Fitting a nanobody to the surface of TsaE

This site on TsaE, a tRNA threonylcarbamoyladenosine biosynthesis protein from Campylobacterales, posed a problem of mixed chemistry. Aromatic rings lay among polar loops and charges of both signs, so a binder had to cover greasy surface without stranding groups that need hydrogen bonds.

The target sequence was: MVKKFKVTKQVIPKAISEILAIINSSNGIILLEGDLASGKTTFVKEFVKYFGVEDDVTSPTFSIQHIYGTFIYHYDIYQKSVDEFIHLGLFDMLSEPGYHLIEWANQELAKLLKLYGFKFYHLKITAPEDSYRIYQVSDEWQH

The starting nanobody was: EVQLVESGGGVVQPGGSLRLSCVASRITDDIDISAWYRQTPGNQRDWLATIIVDGITFYADSVKGRFTVSRDNAKNTVYLQMNSLRPEDTALYYCRDLDDSYWGQGTLVTVSS

This is the structural model for those sequences.
Amino acid sequence: MVKKFKVTKQVIPKAISEILAIINSSNGIILLEGDLASGKTTFVKEFVKYFGVEDDVTSPTFSIQHIYGTFIYHYDIYQKSVDEFIHLGLFDMLSEPGYHLIEWANQELAKLLKLYGFKFYHLKITAPEDSYRIYQVSDEWQH
Amino acid sequence: EVQLVESGGGVVQPGGSLRLSCVASRITDDIDISAWYRQTPGNQRDWLATIIVDGITFYADSVKGRFTVSRDNAKNTVYLQMNSLRPEDTALYYCRDLDDSYWGQGTLVTVSS
């Protein structure tokens, strides 16, 4: 399935509510795809805020993951290859209960997750204009 | 506008139980998500538990297995059931409707022998 949302900052919480309804579980892997400055980290910030968790969200550029509220796991694979993340224990991390948000995800990661039996959702963020974003949610990698 | 009133606090012995209530004056159709927090002397507020629209719940490690959040939509009320209370659970407890970022006055829980 594929679902699209036109979002401004004010309506991001409603898009998150709809995405959570699609996941329909206390666990989920969300692969975030988008160009630089597309809003991937803003999505993570709003996702954490949605649950009332008040932890500060920062990109885990120099670490493997950041954890918010005990159940939200945040990854950024921009500076490491998928193979490097697997050697650092990515699959063990993704097995923990909760929501796993992976910034800079790509088709290579999606193929490996599918191969090893991990269910994931693909959130593609595009910015047709500066005033809004398009969130495209699917239950498989769309390309 | 949502107004929240917490109640049910009191003095209880270690190992005891209390049930806190949080009454909301209205619930918006867009987001129906509630959370509980507590504040101990000299510290910032700590997030404890969240319940979202589908009834899915999340807990901080410090209270998981001892506290349960629930909602009764007919009464427009969110509950926090606290079991196996410890002296370190002594705090001012707050609920919040996450749509409005409104904080009530809180309800005091004291756990002492």

All structures and binding outcomes here were predicted by computer, and none was measured. Numbering runs sequentially along each chain, without an antibody scheme. Each design was made from the best so far, called the parent, and compared with it.

The first design combined A35S, I52A and L98V, one swap in each CDR, and was a far poorer predicted binder. In the parent, all three positions touched target Phe51, Ala35 only faintly, and Leu98 also met target Gly52. The variant had no reliable pose. Reduced nonpolar cover around that ring was a plausible cause.

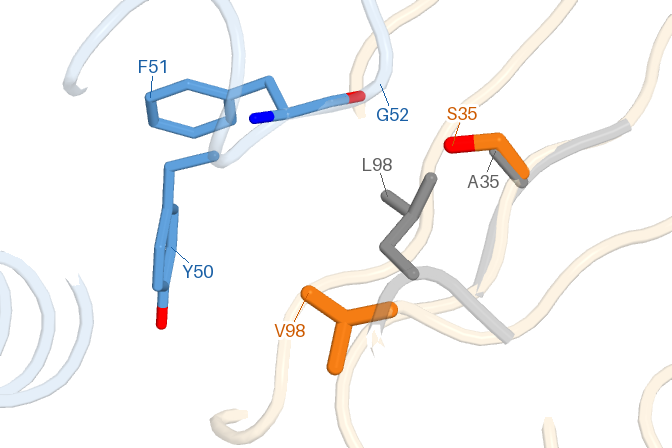
L98V and A35S are laid onto the parent's pose, with old side chains gray, new ones orange, and target Tyr50, Phe51 and Gly52 blue. These views use one predicted model apiece and draw its polar contacts as dashes; only those that persist from model to model count as bonds in the text.

Next, I31N in CDR1 with R96I and L98I in CDR3 gave a much poorer predicted binder. The parent's Ile31 had rested on target Tyr50, its Arg96 had formed a salt bridge with target Glu54, and its Leu98 had covered target Phe51 and Gly52. No convincing complex emerged, and no single swap could be blamed.

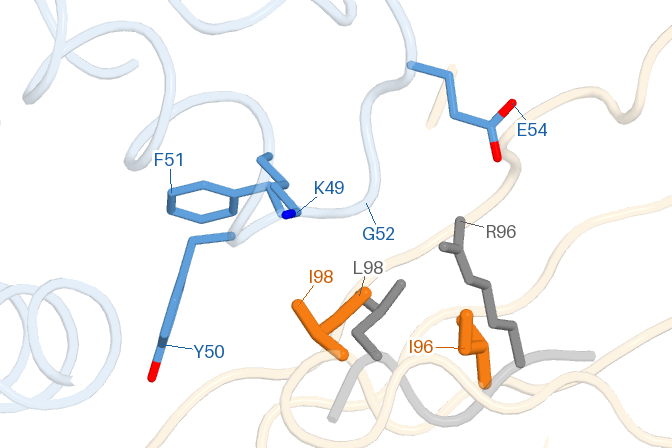
L98I and R96I appear with target Lys49, Tyr50, Phe51, Gly52 and Glu54.

T28F alone, in CDR1, made a poorer predicted binder. Thr28 had no lasting contact with the target and the variant's placement was uncertain, so the contacts offered no explanation.

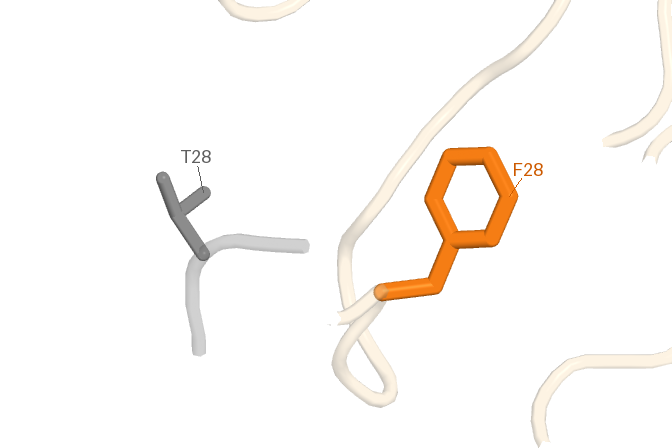
T28F is laid onto the parent's pose, with no target residue close enough to draw.

With I33M, D54N and L98G, predicted binding stayed about level, and the parent was retained. In CDR1, Met33 lay against target Tyr50 and Phe51, as isoleucine had. In CDR2, Asn54 hydrogen-bonded to target Asn24, which aspartate had only grazed, and the loop gained packing against target Leu20 and Ala21. However, binder position 98 gave up target Phe51 and Gly52, and binder Tyr59 and Asp61 left target Thr70. Gains and losses may have cancelled.

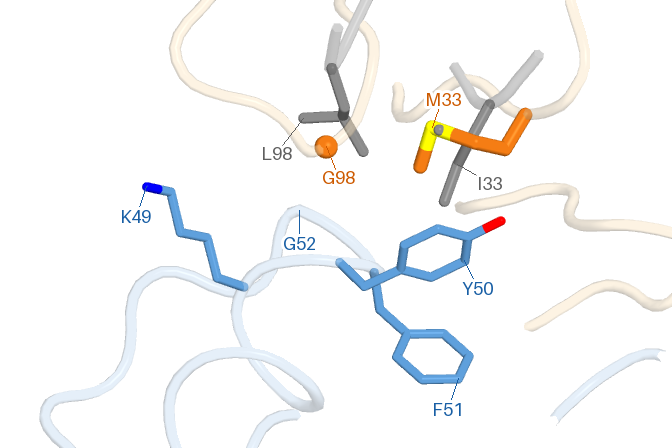
I33M and L98G appear with target Lys49, Tyr50, Phe51 and Gly52.

The CDR2 swap I52E produced a poorer predicted binder. Isoleucine had leaned on target Phe51, whereas the glutamate variant could not be placed with confidence. Burying a carboxylate against that ring would probably cost hydration and return little.

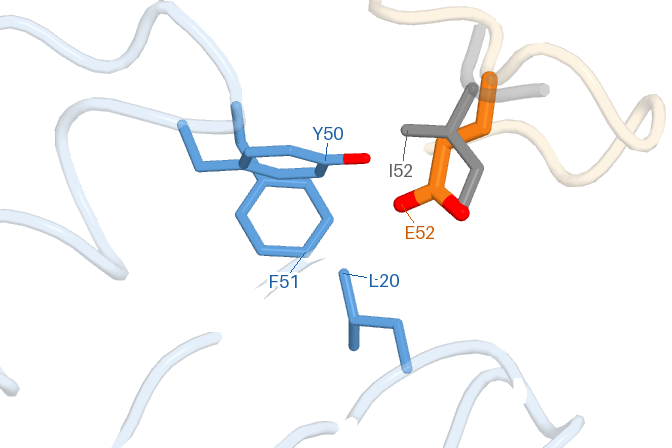
I52E is laid onto the parent's pose near target Leu20, Tyr50 and Phe51.

Pairing I33V in CDR1 with V53I in CDR2 yielded a better predicted binder, which became the parent. The smaller Val33 kept target Tyr50 but no longer packed against Phe51, while binder position 53 had no consistent partner before or after. These contacts did not account for the gain.

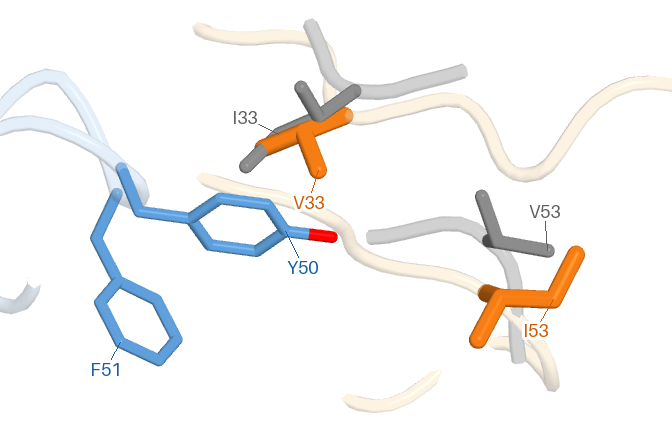
I33V and V53I appear with target Tyr50 and Phe51.

The design carrying A35Q and R96Y was a far poorer predicted binder. In this parent, CDR1's Ala35 just brushed target Phe51, and CDR3's Arg96 only skimmed target Glu54. The variant found no dependable pose. Glutamine may have crowded a tight space, or the positive charge may have been missed.

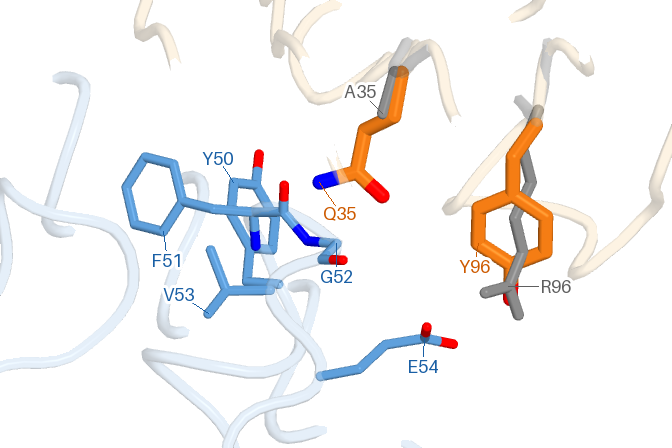
A35Q and R96Y are laid onto the parent's pose beside target Tyr50 through Glu54.

I52M, in CDR2, gave a poorer predicted binder. Methionine did not maintain isoleucine's contact with target Phe51, the nanobody shifted, and its Ile56 came away from target Ser25 and Ser26. Being nonpolar was apparently not enough here, which suggested that isoleucine's branched shape mattered.

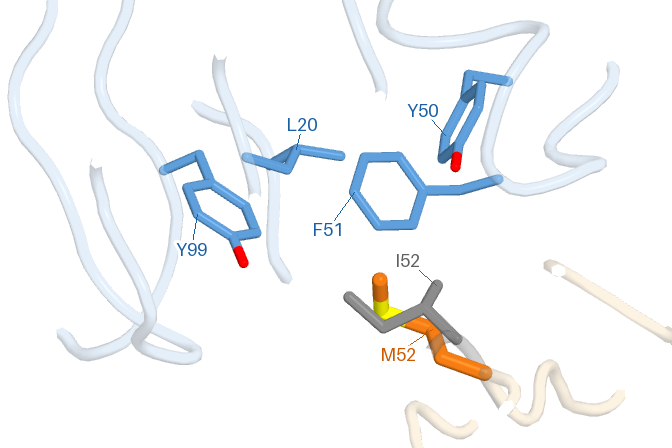
I52M appears with target Leu20, Tyr50, Phe51 and Tyr99.

Together, V33R, F58R and R96S made a much poorer predicted binder. The parent's Phe58, in CDR2, had nestled among target Ser26, Phe51, Phe71 and Tyr99, with its Val33 on target Tyr50 and its Arg96 near target Glu54. No trustworthy pose remained, perhaps because charged arginines had replaced nonpolar side chains facing an aromatic patch.

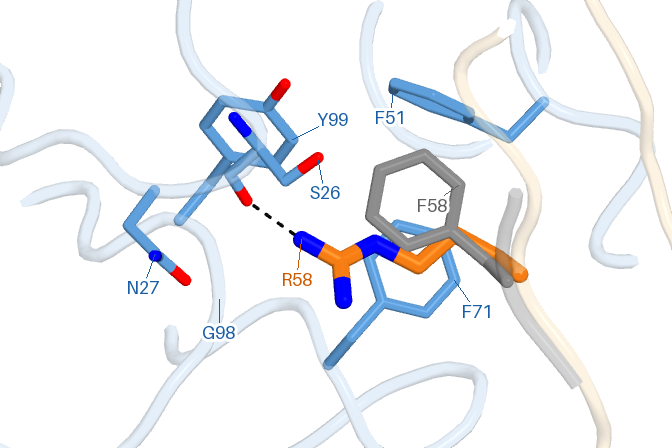
F58R appears with target residues including Ser26, Phe51, Phe71 and Tyr99.

D54N, now on its own, gave a better predicted binder and was carried forward. A glancing contact between CDR2 and target Asn24 again became a hydrogen bond. An amide can both donate and accept, and is cheaper to strip of water than a carboxylate, which likely suited this neutral partner.

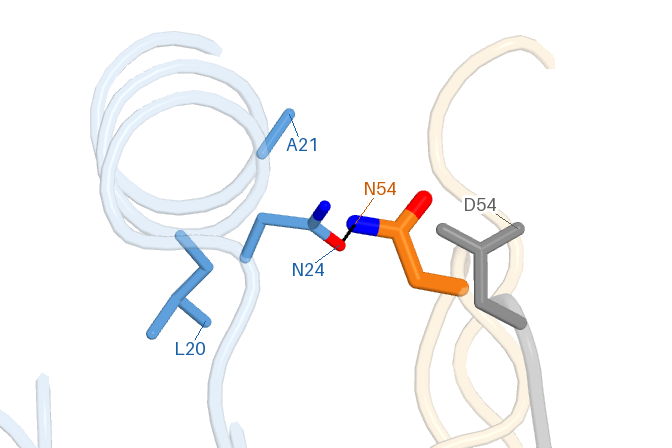
D54N appears with target Leu20, Ala21 and Asn24.

F58M left the nanobody a far poorer predicted binder. Methionine still reached target Ser26, Phe51, Phe71 and Tyr99, and binder Ile52 gained target Tyr50, but binder Tyr59 lost its backbone hydrogen bond to target Thr70. A flexible chain seemed a weak substitute for a flat, rigid ring, even with the same neighbours.

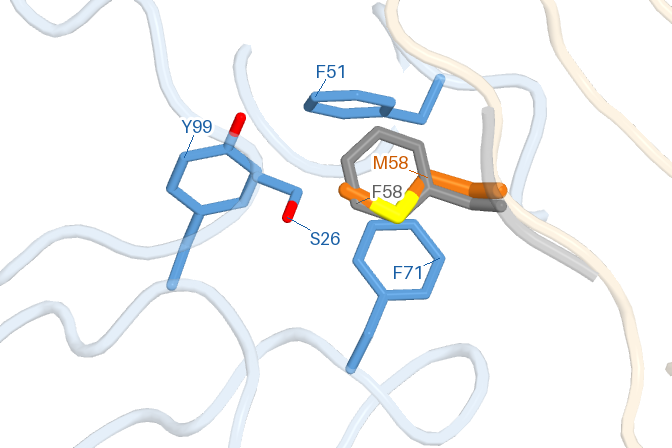
F58M appears with target Ser26, Phe51, Phe71 and Tyr99.

From G55D, in CDR2, came a better predicted binder and the next parent. Neither glycine nor aspartate steadily engaged the target, so the contacts left the reason open.

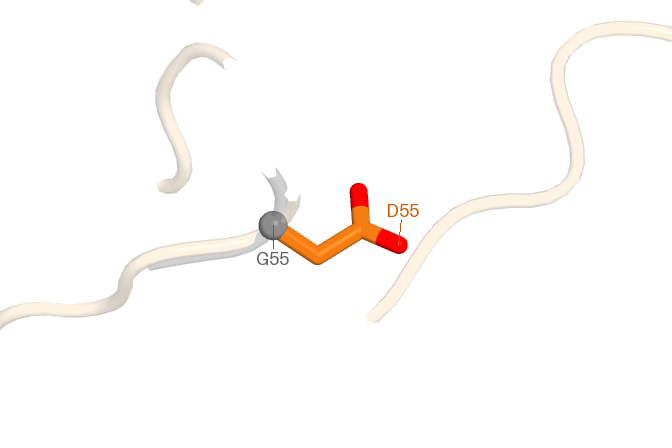
G55D is shown with no target residue near enough to draw.

T28F and I31D in CDR1, with S101D in CDR3, made a better predicted binder, and all three were kept. The parent's Ile31 had by now no stable contact, whereas Asp31 formed a salt bridge with target Lys14 and a hydrogen bond with target Ser17, which binder Asp32 relinquished. Binder positions 28 and 101 stayed unengaged. The new charge pair was the likeliest explanation, although it was never tested alone.

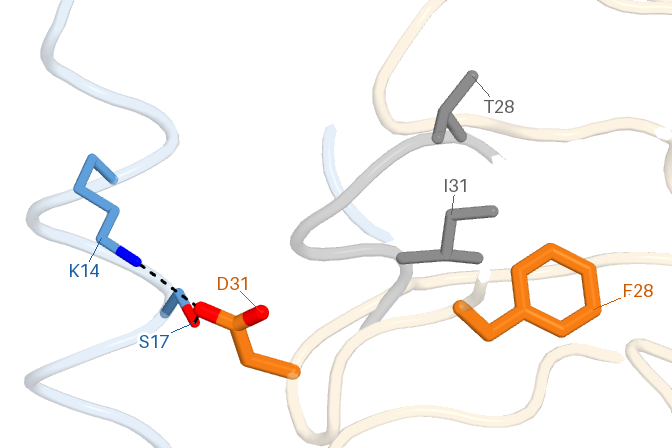
I31D and T28F appear with target Lys14 and Ser17, the old binder laid onto the new pose.

D31N with R96E was a far poorer predicted binder. Neutral Asn31 lost the bridge to target Lys14 and only grazed target Ser17 and Tyr50. Arg96 had paired with target Glu54 in this parent, but Glu96 held no contact, although binder Arg45 moved against that target glutamate. Losing both salt bridges probably drove the drop.

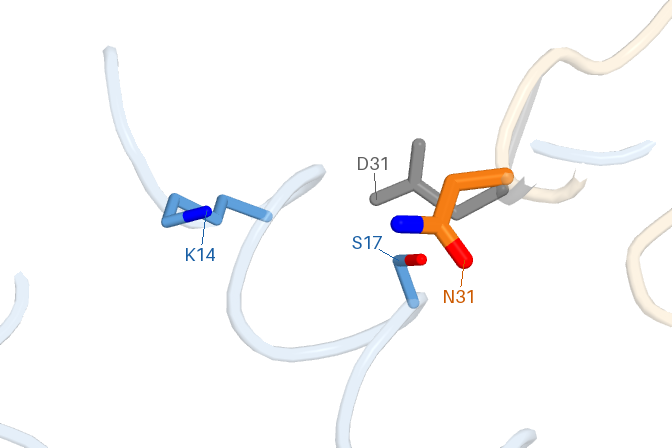
D31N appears with target Lys14 and Ser17.

Combining D31T with F58L resulted in a poorer predicted binder. Thr31 gave up the bonds to target Lys14 and Ser17, while Leu58 kept target Ser26, Phe51 and Phe71 but missed Tyr99. Either loss could have mattered, and new packing of binder Ile52 against target Leu20 and Tyr50 did not compensate.

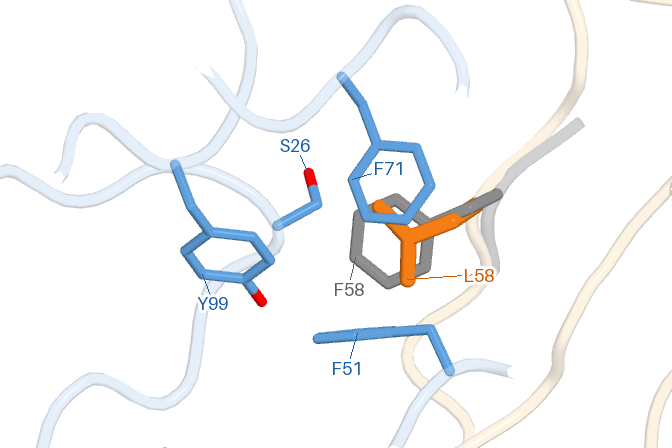
F58L appears with target Ser26, Phe51, Phe71 and Tyr99.

When D31T accompanied L98E, the result was a much poorer predicted binder, with no credible pose. The swaps removed the charged partner of target Lys14 and the leucine that had rested on target Gly52. An acid may have been unwelcome beside that loop's backbone and nearby Glu54.

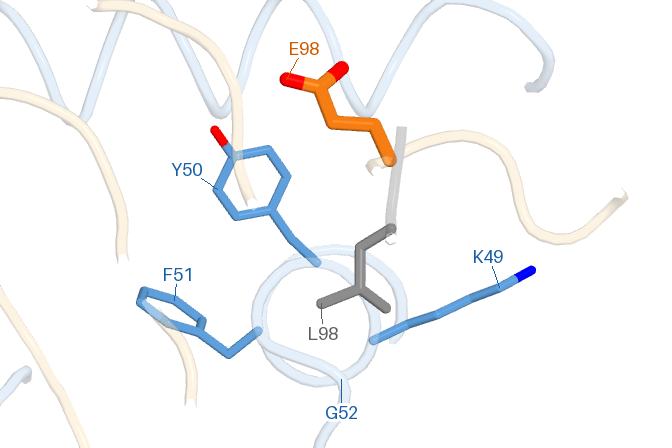
L98E appears with target Lys49, Tyr50, Phe51 and Gly52.

The best design overall therefore carried T28F, I31D, I33V, V53I, D54N, G55D and S101D. It was a far better predicted binder than the start, with a confidently modelled interface.

Its sequence was: EVQLVESGGGVVQPGGSLRLSCVASRIFDDDDVSAWYRQTPGNQRDWLATIIINDITFYADSVKGRFTVSRDNAKNTVYLQMNSLRPEDTALYYCRDLDDDYWGQGTLVTVSS

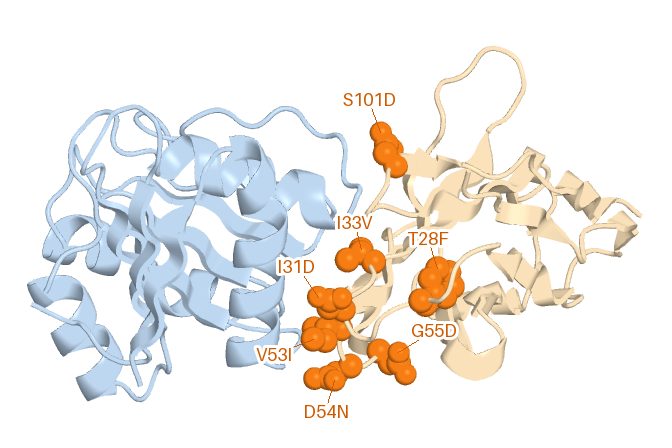
The final complex shows the target in pale blue and the binder in pale orange, with side chains that differ from the start as orange spheres.

For this target, the predictions favored a well-shaped nonpolar centre: an aromatic ring at binder position 58 among target Phe51, Phe71 and Tyr99, a branched isoleucine at 52 against target Phe51, and a compact valine at 33 on target Tyr50. Binder Trp47 against target Val53, Gly69 and Phe71 added to that interface, as did hydrogen bonds from binder Tyr37, Thr50 and Tyr59, though none of these was varied.

Around the centre, they favored matched polar partners: an amide at binder position 54 for target Asn24 and, on the evidence of combined swaps, an acid at 31 for target Lys14 and Ser17 and an arginine at 96 for target Glu54. They argued against methionine at binder positions 52 and 58, against charge on the aromatic patch and, less certainly, against enlarging the binder's Ala35 or making its Leu98 acidic.